# Reading the interface between a minibinder and the protease Prp

A phenylalanine on a loop near the end of the target chain marks one edge of an otherwise largely helical site. The target is the ribosomal processing cysteine protease Prp from Eubacteriales, and our 88-residue minibinder faces it with its second and third helices.

Target sequence: MIRARFYGSSKAWEGFTLEGHAGFEDSGRDVVCAAVSALAQAALGGILDVVEARADYQLCDNGALSIRLSDETDERKREDVHLLCEVLRQSLEGIEHDFGQYLKVSTD

Starting binder: SRIIEEFDRELEAELAAADFLSEEEKETARYLFRAAFRAEMFLFDLLMERLAGGGDKEIERIINERKEIAKETALRELREYLERMRNQ

The predicted pose of the binder on its target:
């Protein structure tokens, strides 16, 4: 089971985590993991290198990934990160609709 | 757009060479990677509108560079998945 979790609230996302990669499964989970990981990495690059938001992040060799705003006080940057996270969340929910046995999207 | 066409072409080439996958497995991979890549390009197009809408050529260049990196990352993830499947 791949788990995507979004930090913050539906009005102000601050980041996300992607966890639960089995890494070497030969089932439909492995293809879902690969595609979702590519998408999440693109979002992380957008936050860090395009918005240039202050954030803590981790990108592990096993595909686990997290990013969360840290000490970012620029409201425009916070809005841009929120919008990126909202697009990512909606895109992942679209995948979850068809692949819900392999992907779970949650918010807290 | 040209980067989406380039990605779709590369995706089809990789799947055509993947004779170890069933047609159903190929269709699932095609669907997922195309959907994910289009979402990636939408993220960067949104940033282009918000940050480079006034004609800022440097931010436009940075966003286009990140789009290319995203394409390379997506293709790497695809190739790694295919290699794992080949070795099963």
């Amino acid at each position: 089971m791949i788990r995507a979790r979004f930090y913050g609230s539906s009005k102000a996302w601050e980041g996300f985590t992607l966890e639960g990669h089995a890494g070497f499964e030969d089932s439909g989970r492995d293809v879902v993991c690969a595609a979702v990981s590519a998408l999440a990495q693109a979002a992380l690059g957008g936050i860090l290198d395009v918005v240039e938001a202050r954030a803590d992040y981790q990108l592990c060799d096993n595909g686990a990934l997290s990013i969360r705003l840290s000490d970012e006080t620029d409201e425009r940057k916070r809005e841009d990160v929120h919008l990126l996270c909202e697009v990512l969340r909606q895109s992942l929910e679209g995948i979850e609709h068809d692949f819900g046995q392999y992907l779970k999207v949650s918010t807290d | 757009s040209r980067i989406i066409e380039e990605f779709d072409r590369e995706l089809e080439a990789e799947l055509a060479a993947a004779d170890f996958l069933s047609e159903e497995e190929k269709e699932t991979a095609r669907y997922l990677f195309r959907a994910a890549f289009r979402a990636e390009m939408f993220l960067f197009d949104l940033l282009m509108e918000r940050l480079a809408g006034g004609g800022d050529k440097e931010i436009e260049r940075i966003i286009n560079e990140r789009k290319e990196i995203a394409k390379e990352t997506a293709l790497r993830e695809l190739r790694e998945y295919l290699e794992r499947m080949r070795n099963q």

Every structure and every effect on binding here comes from computation, not measurement. Each mutant is built on the current lead, initially the starting binder, and compared with it.

## E77->H

Problem: In helix 3, E77 lies against target A34 and A38 and hydrogen-bonds to target Q41. What does histidine do here?

Solution: E77->H is predicted to weaken binding greatly. The model cannot place the mutant reliably, so no new contacts explain the loss. Perhaps the short, rigid ring fits poorly in the space glutamate occupies.

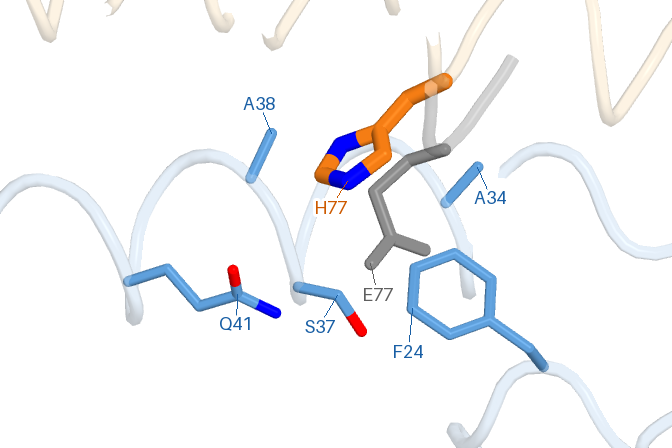
E77->H, with the old side chain gray, the new one orange, and target residues including A34, A38 and Q41 blue. In every panel, a dashed line is a polar contact in that particular model; the discussion ignores those that don't recur across predictions.

## A36->R

Problem: What happens when little A36 in helix 2 becomes arginine?

Solution: With A36->R, the binder is far less likely to bind, by the model. Alanine rests against target A35, while the mutant has no dependable pose. This close, nonpolar spot probably lacks room for a long, charged chain.

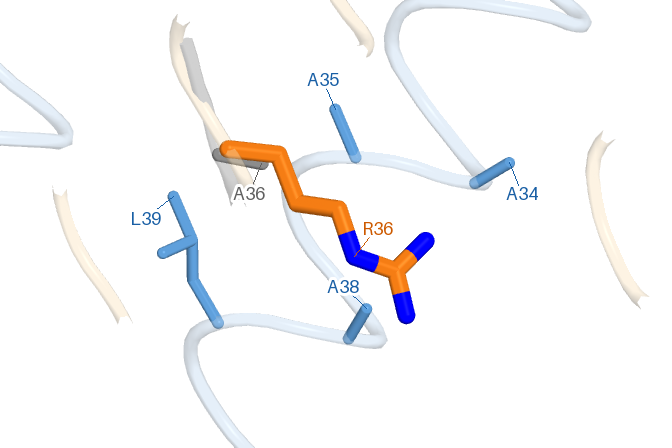
A36->R beside target A34, A35, A38 and L39.

## L32->M and L47->T

Problem: How do methionine and threonine compare with two leucines of helix 2?

Solution: Together, L32->M and L47->T are expected to reduce affinity sharply. L32 touches target V31, V32 and F99, and L47 touches target V50 and L84. The mutant's placement is uncertain, and either replacement could disturb its hydrophobic patch.

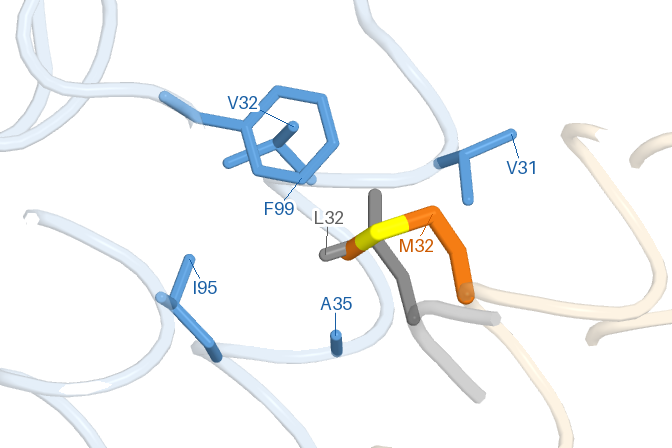
L32->M among target V31, V32, I95 and F99.

## R50->K

Problem: Lysine keeps the positive charge of R50 in helix 2. How does it fare?

Solution: R50->K is far inferior by the score. Lysine still touches target L83, but loses the salt bridge to target D80 and a backbone hydrogen bond to target R76. Binder L51 also leaves target V50. Arginine's reach and broad charged tip seem to matter beyond charge alone.

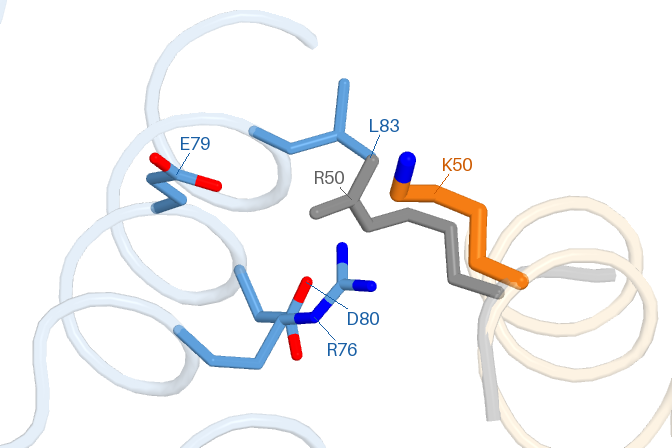
R50->K near target R76, D80 and L83.

## Y81->K

Problem: Y81 in helix 3 sits beside the acidic target D30. What follows if it becomes lysine?

Solution: Y81->K is predicted to weaken binding. Tyrosine covers target D30 and V31; lysine meets target D30 and A34 without forming a salt bridge. Elsewhere, binder A39 leaves target L39, and binder R50 loses its bond to target R76. A broad ring may cover this edge better.

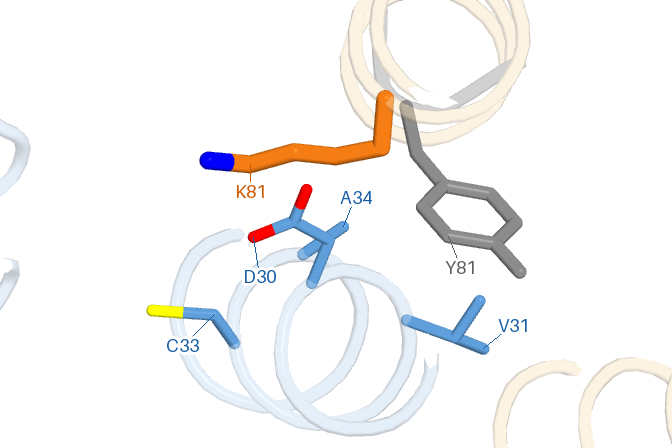
Y81->K with target D30, V31 and A34.

## I63->Y and A70->W

Problem: What comes of putting two large aromatics into helix 3?

Solution: The modelled interface deteriorates severely with I63->Y and A70->W. Beforehand, I63 leans on target V50 and A70 grazes target A42; afterwards, no trustworthy arrangement emerges. Crowding is plausible, though we cannot assign it to either ring.

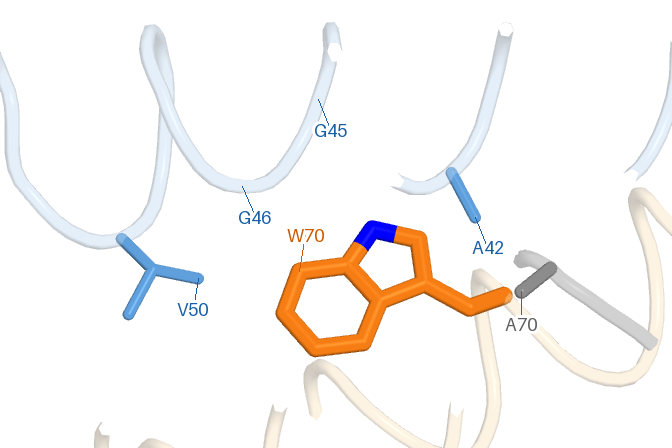
A70->W facing target A42, G45, G46 and V50.

## A39->W and E77->K

Problem: Suppose helix 2 receives a tryptophan while a charge in helix 3 is reversed. What do you expect?

Solution: A39->W with E77->K is predicted to strengthen binding, and this mutant becomes the current lead. Where alanine touches target L39, tryptophan reaches target V87 and S91. Lysine keeps glutamate's contacts with target A34 and A38, but hydrogen-bonds to target S37 instead of Q41. Wider coverage by the ring may help, but neither replacement is tested alone.

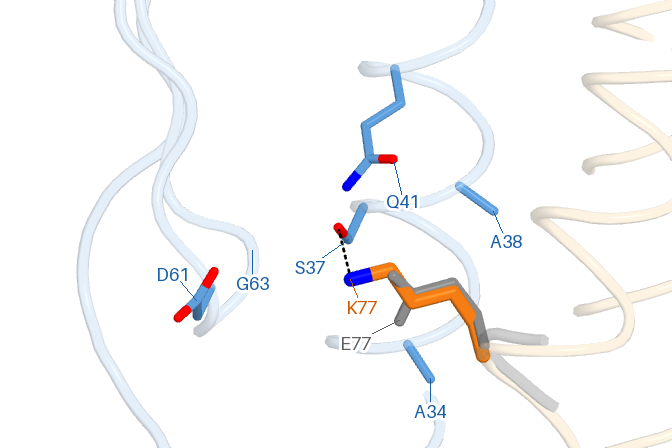
E77->K among target A34, S37, A38 and Q41.

## F33->W

Problem: F33 in helix 2 is already aromatic. What does a larger ring system do?

Solution: F33->W makes binding much less likely, by the model. Phenylalanine lies on target A34 and A35, whereas the mutant cannot be positioned with confidence. Alanines let a ring sit close to the target backbone, possibly too close for extra bulk.

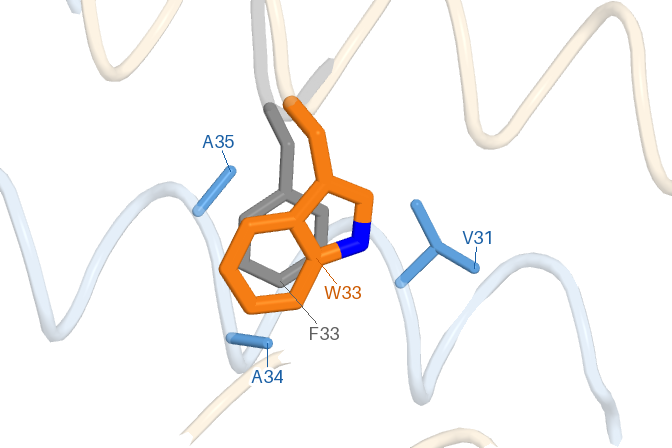
F33->W against target V31, A34 and A35.

## R66->A and Q88->R

Problem: One arginine leaves helix 3 and another appears at the binder's tail. What is the net effect?

Solution: R66->A with Q88->R is expected to reduce affinity greatly. R66 forms a salt bridge with target D49 and touches target V50; alanine only brushes target L84. Position 88 gives up a faint contact with target D30. Despite some new contacts elsewhere, binder F42 leaves target V87 and binder L43 leaves target A43. Losing the link to target D49 is a likely, but unisolated, cause.

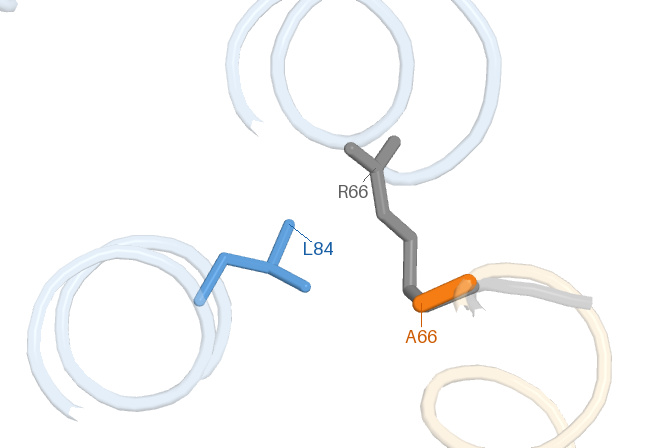
R66->A near target L84, with the old binder laid onto the new pose.

## E40->W and R84->N

Problem: E40 in helix 2 faces nonpolar target residues. What if it becomes tryptophan while R84 in helix 3 becomes asparagine?

Solution: The E40->W, R84->N mutant is far inferior by the score. Tryptophan retains target L39 and A42 and adds target A43 and L84, while position 84 loses its light touch on target D30. However, binder L43, F44 and L47 part from target A43, A42 and V50, respectively. The ring may gain its contacts at its neighbours' expense.

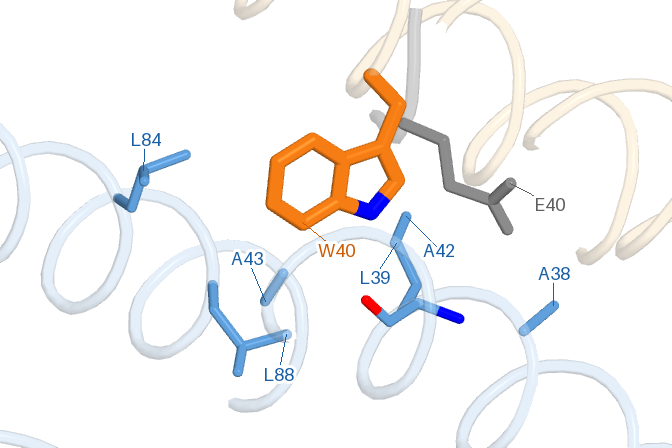
E40->W amid target L39, A42, A43 and L84.

## L46->S and R66->H

Problem: How does the binder respond to serine at 46 in helix 2 and histidine at 66 in helix 3?

Solution: Under L46->S and R66->H, the modelled interface deteriorates sharply. Serine gives up leucine's contact with target L83, and binder R50 loses that residue too. Histidine meets target L84 instead of D49 and V50. A hydrophobic contact and a salt bridge vanish together, so either could be responsible.

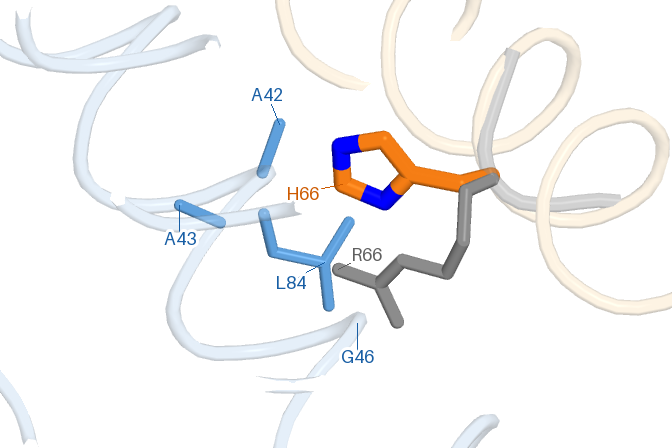
R66->H near target A42, G46 and L84, with the old binder overlaid on the new pose.

## L47->I

Problem: What changes when L47 in helix 2 becomes its isomer, isoleucine?

Solution: L47->I is predicted to weaken binding drastically. Leucine fits against target V50 and L84; the mutant yields no reliable complex to inspect. Isoleucine, like the earlier threonine, branches next to the backbone, suggesting that shape matters here as well as hydrophobicity.

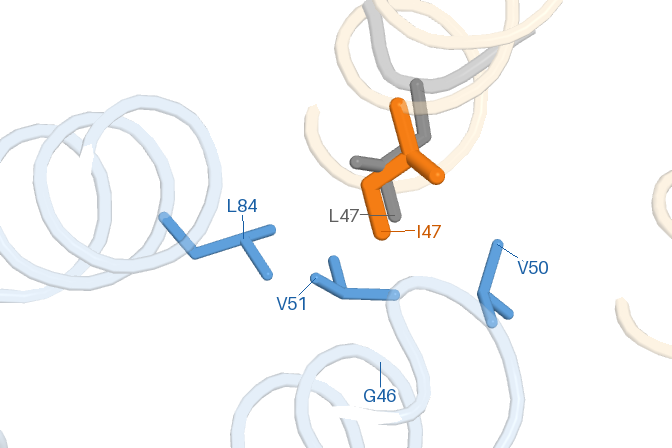
L47->I beside target V50, V51 and L84.

## A35->K

Problem: Binder A35 in helix 2 makes no lasting contact with the target. What does lysine do there?

Solution: A35->K is expected to enhance affinity, and it joins W39 and K77 in the current lead. Lysine reaches target G94 and I95, although binder K77 loses its hydrogen bond to target S37. No new salt bridge appears, so the benefit probably comes from lysine's long hydrocarbon stem lying along the target helix.

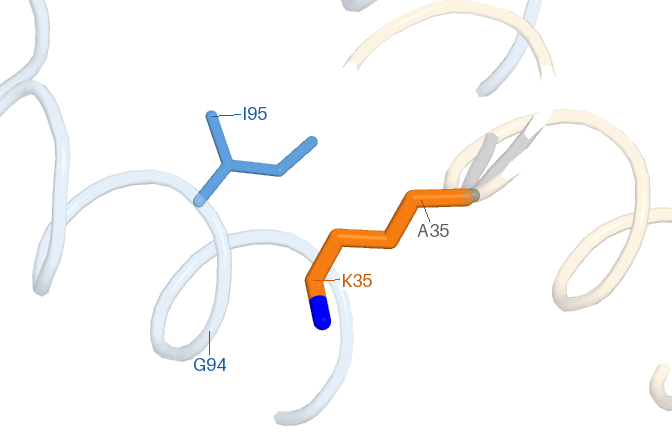
A35->K alongside target G94 and I95.

## N64->D and K77->Y

Problem: Within helix 3, what do aspartate at 64 and tyrosine at 77 bring?

Solution: N64->D with K77->Y leaves predicted binding about the same, and neither is kept. Position 64 stays clear of the target. Lysine touches target A34; tyrosine adds target S37, A38 and G63 and a hydrogen bond to target Q41, while binder K35 loses target G94. More contacts need not mean a better design, and a ring as such cannot explain the earlier histidine result.

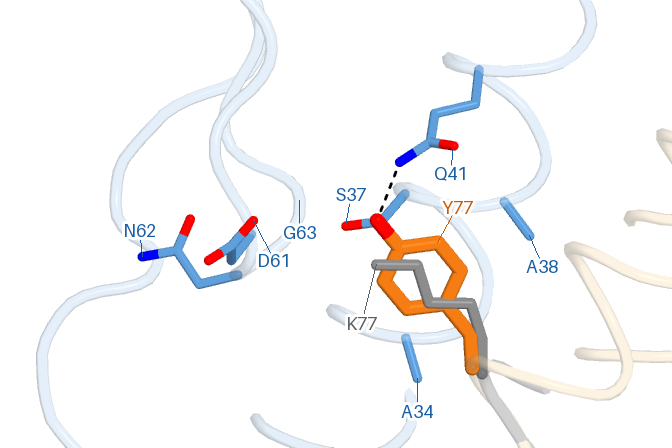
K77->Y with target A34, S37, A38, Q41 and G63.

## R84->K

Problem: How does exchanging arginine for lysine play out at 84, late in helix 3?

Solution: Expected affinity hardly moves with R84->K, so the current lead stands. Both side chains form a salt bridge with target D30, and binder L32 gains target I95. Unlike at position 50, lysine preserves the charge pair, which may explain the tolerance.

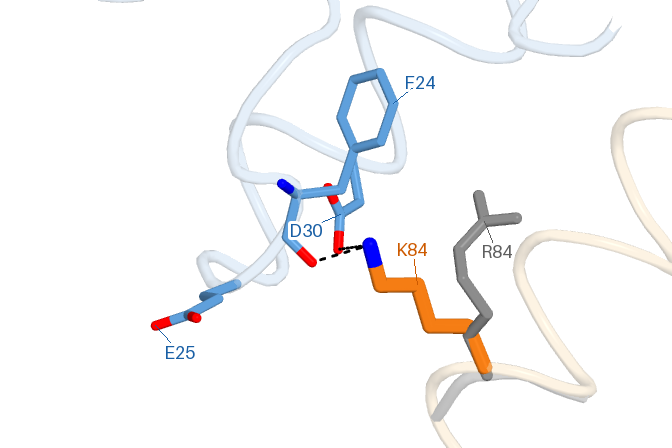
R84->K near target F24, E25 and D30.

## Y31->K

Problem: Y31 in helix 2 hydrogen-bonds to target D98 and rests on target F99. What happens with lysine?

Solution: Y31->K is about level by the score and is not adopted. Both contacts disappear, while binder K35 trades its packing against target G94 and I95 for a hydrogen bond to that glycine's backbone. Either this compensates, or the tyrosine contributes little.

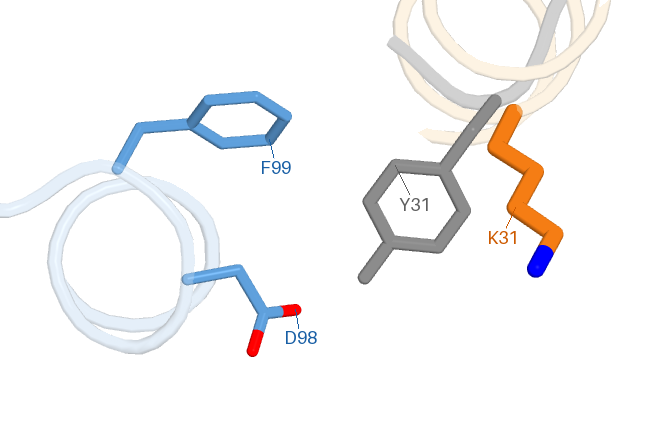
Y31->K beside target D98 and F99.

## E40->A and R66->Q

Problem: What results from removing a charge from each contacting helix, with alanine at 40 and glutamine at 66?

Solution: With E40->A and R66->Q, binding is about as likely as before, by the model, and the current lead stays. Alanine only skims glutamate's partners, target L39 and A42, but binder W39 picks up target L39. Glutamine keeps target V50 and replaces the salt bridge to target D49 with a hydrogen bond. Alanine and histidine at 66 lose both partners, so reaching them may matter more than charge.

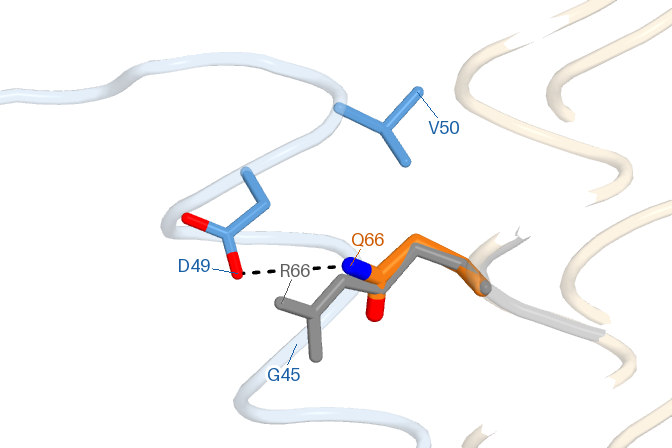
R66->Q facing target G45, D49 and V50.

## I62->Q

Problem: What does polar glutamine do in place of I62 in helix 3?

Solution: I62->Q has little effect on predicted affinity and is left behind. Isoleucine grazes target D49 and V50, and glutamine is just as loosely placed by target D49 and E52. The position appears peripheral.

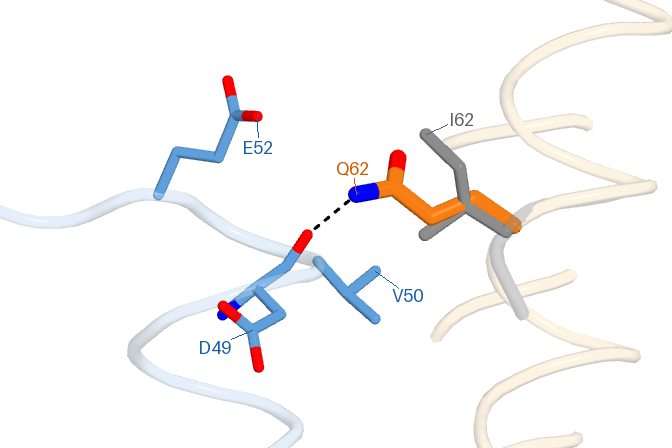
I62->Q near target D49, V50 and E52.

## R84->H

Problem: R84 in helix 3 pairs with target D30. How does histidine compare?

Solution: R84->H is roughly equal by the score, so arginine remains. Histidine gives up the salt bridge and settles against target F24, while binder L32 gains target I95. The new packing may offset the lost charge pair.

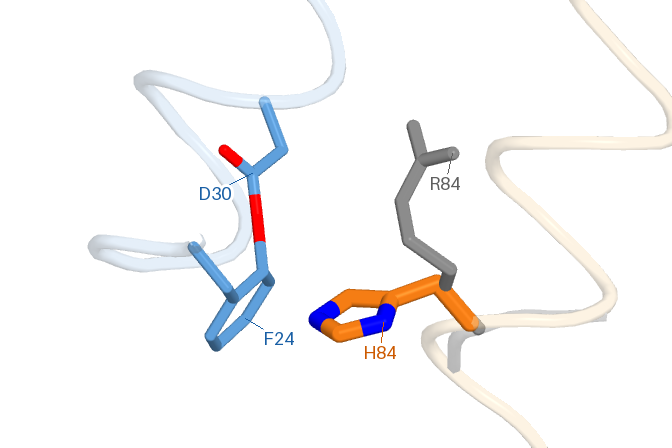
R84->H with target F24 and D30.

## What this target wants from a binder

The best design carries A35->K, A39->W and E77->K. It is far superior to the start by the score, and its interface is predicted with confidence.

Final binder: SRIIEEFDRELEAELAAADFLSEEEKETARYLFRKAFRWEMFLFDLLMERLAGGGDKEIERIINERKEIAKETALRKLREYLERMRNQ

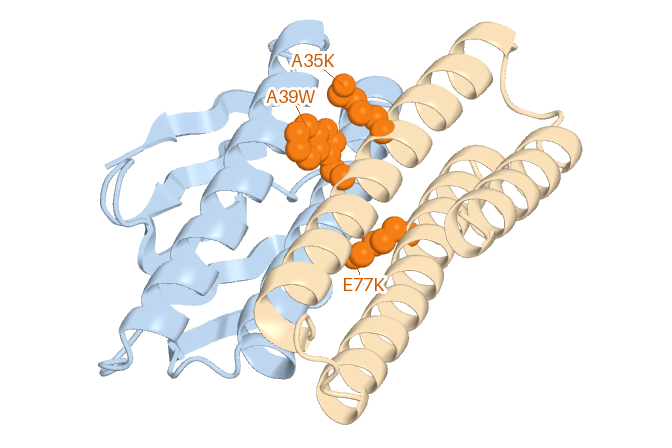
The whole final complex, with the target pale blue, the binder pale orange, and the side chains from A35->K, A39->W and E77->K as orange spheres.

The predictions favor a closely fitted hydrophobic face on helix 2. Binder L32 meets target V31, V32 and F99; binder F33 and a small A36 cover target A35; and binder L43, L46 and L47 cover the patch formed by target V50, L83, L84 and V87. A long lysine at 35 extends this face to target G94 and I95. Tryptophan at 39 and lysine at 77 are favored as a pair.

Around that core, the predictions favor arginine at 50 for target D80, arginine or glutamine at 66 for target D49, and tyrosine at 81 over target D30 and V31. Binder positions 31, 62 and 84 are more forgiving, accepting each single replacement tried.

They argue against extra bulk at binder positions 33 and 36, branching next to the backbone at 47, lysine at 50 or 81, and histidine at 77. Large aromatics at 40, 63 and 70 are also suspect, though seen only in paired replacements. Above all, the modelled core is sensitive to shape, even between side chains of nearly identical chemistry.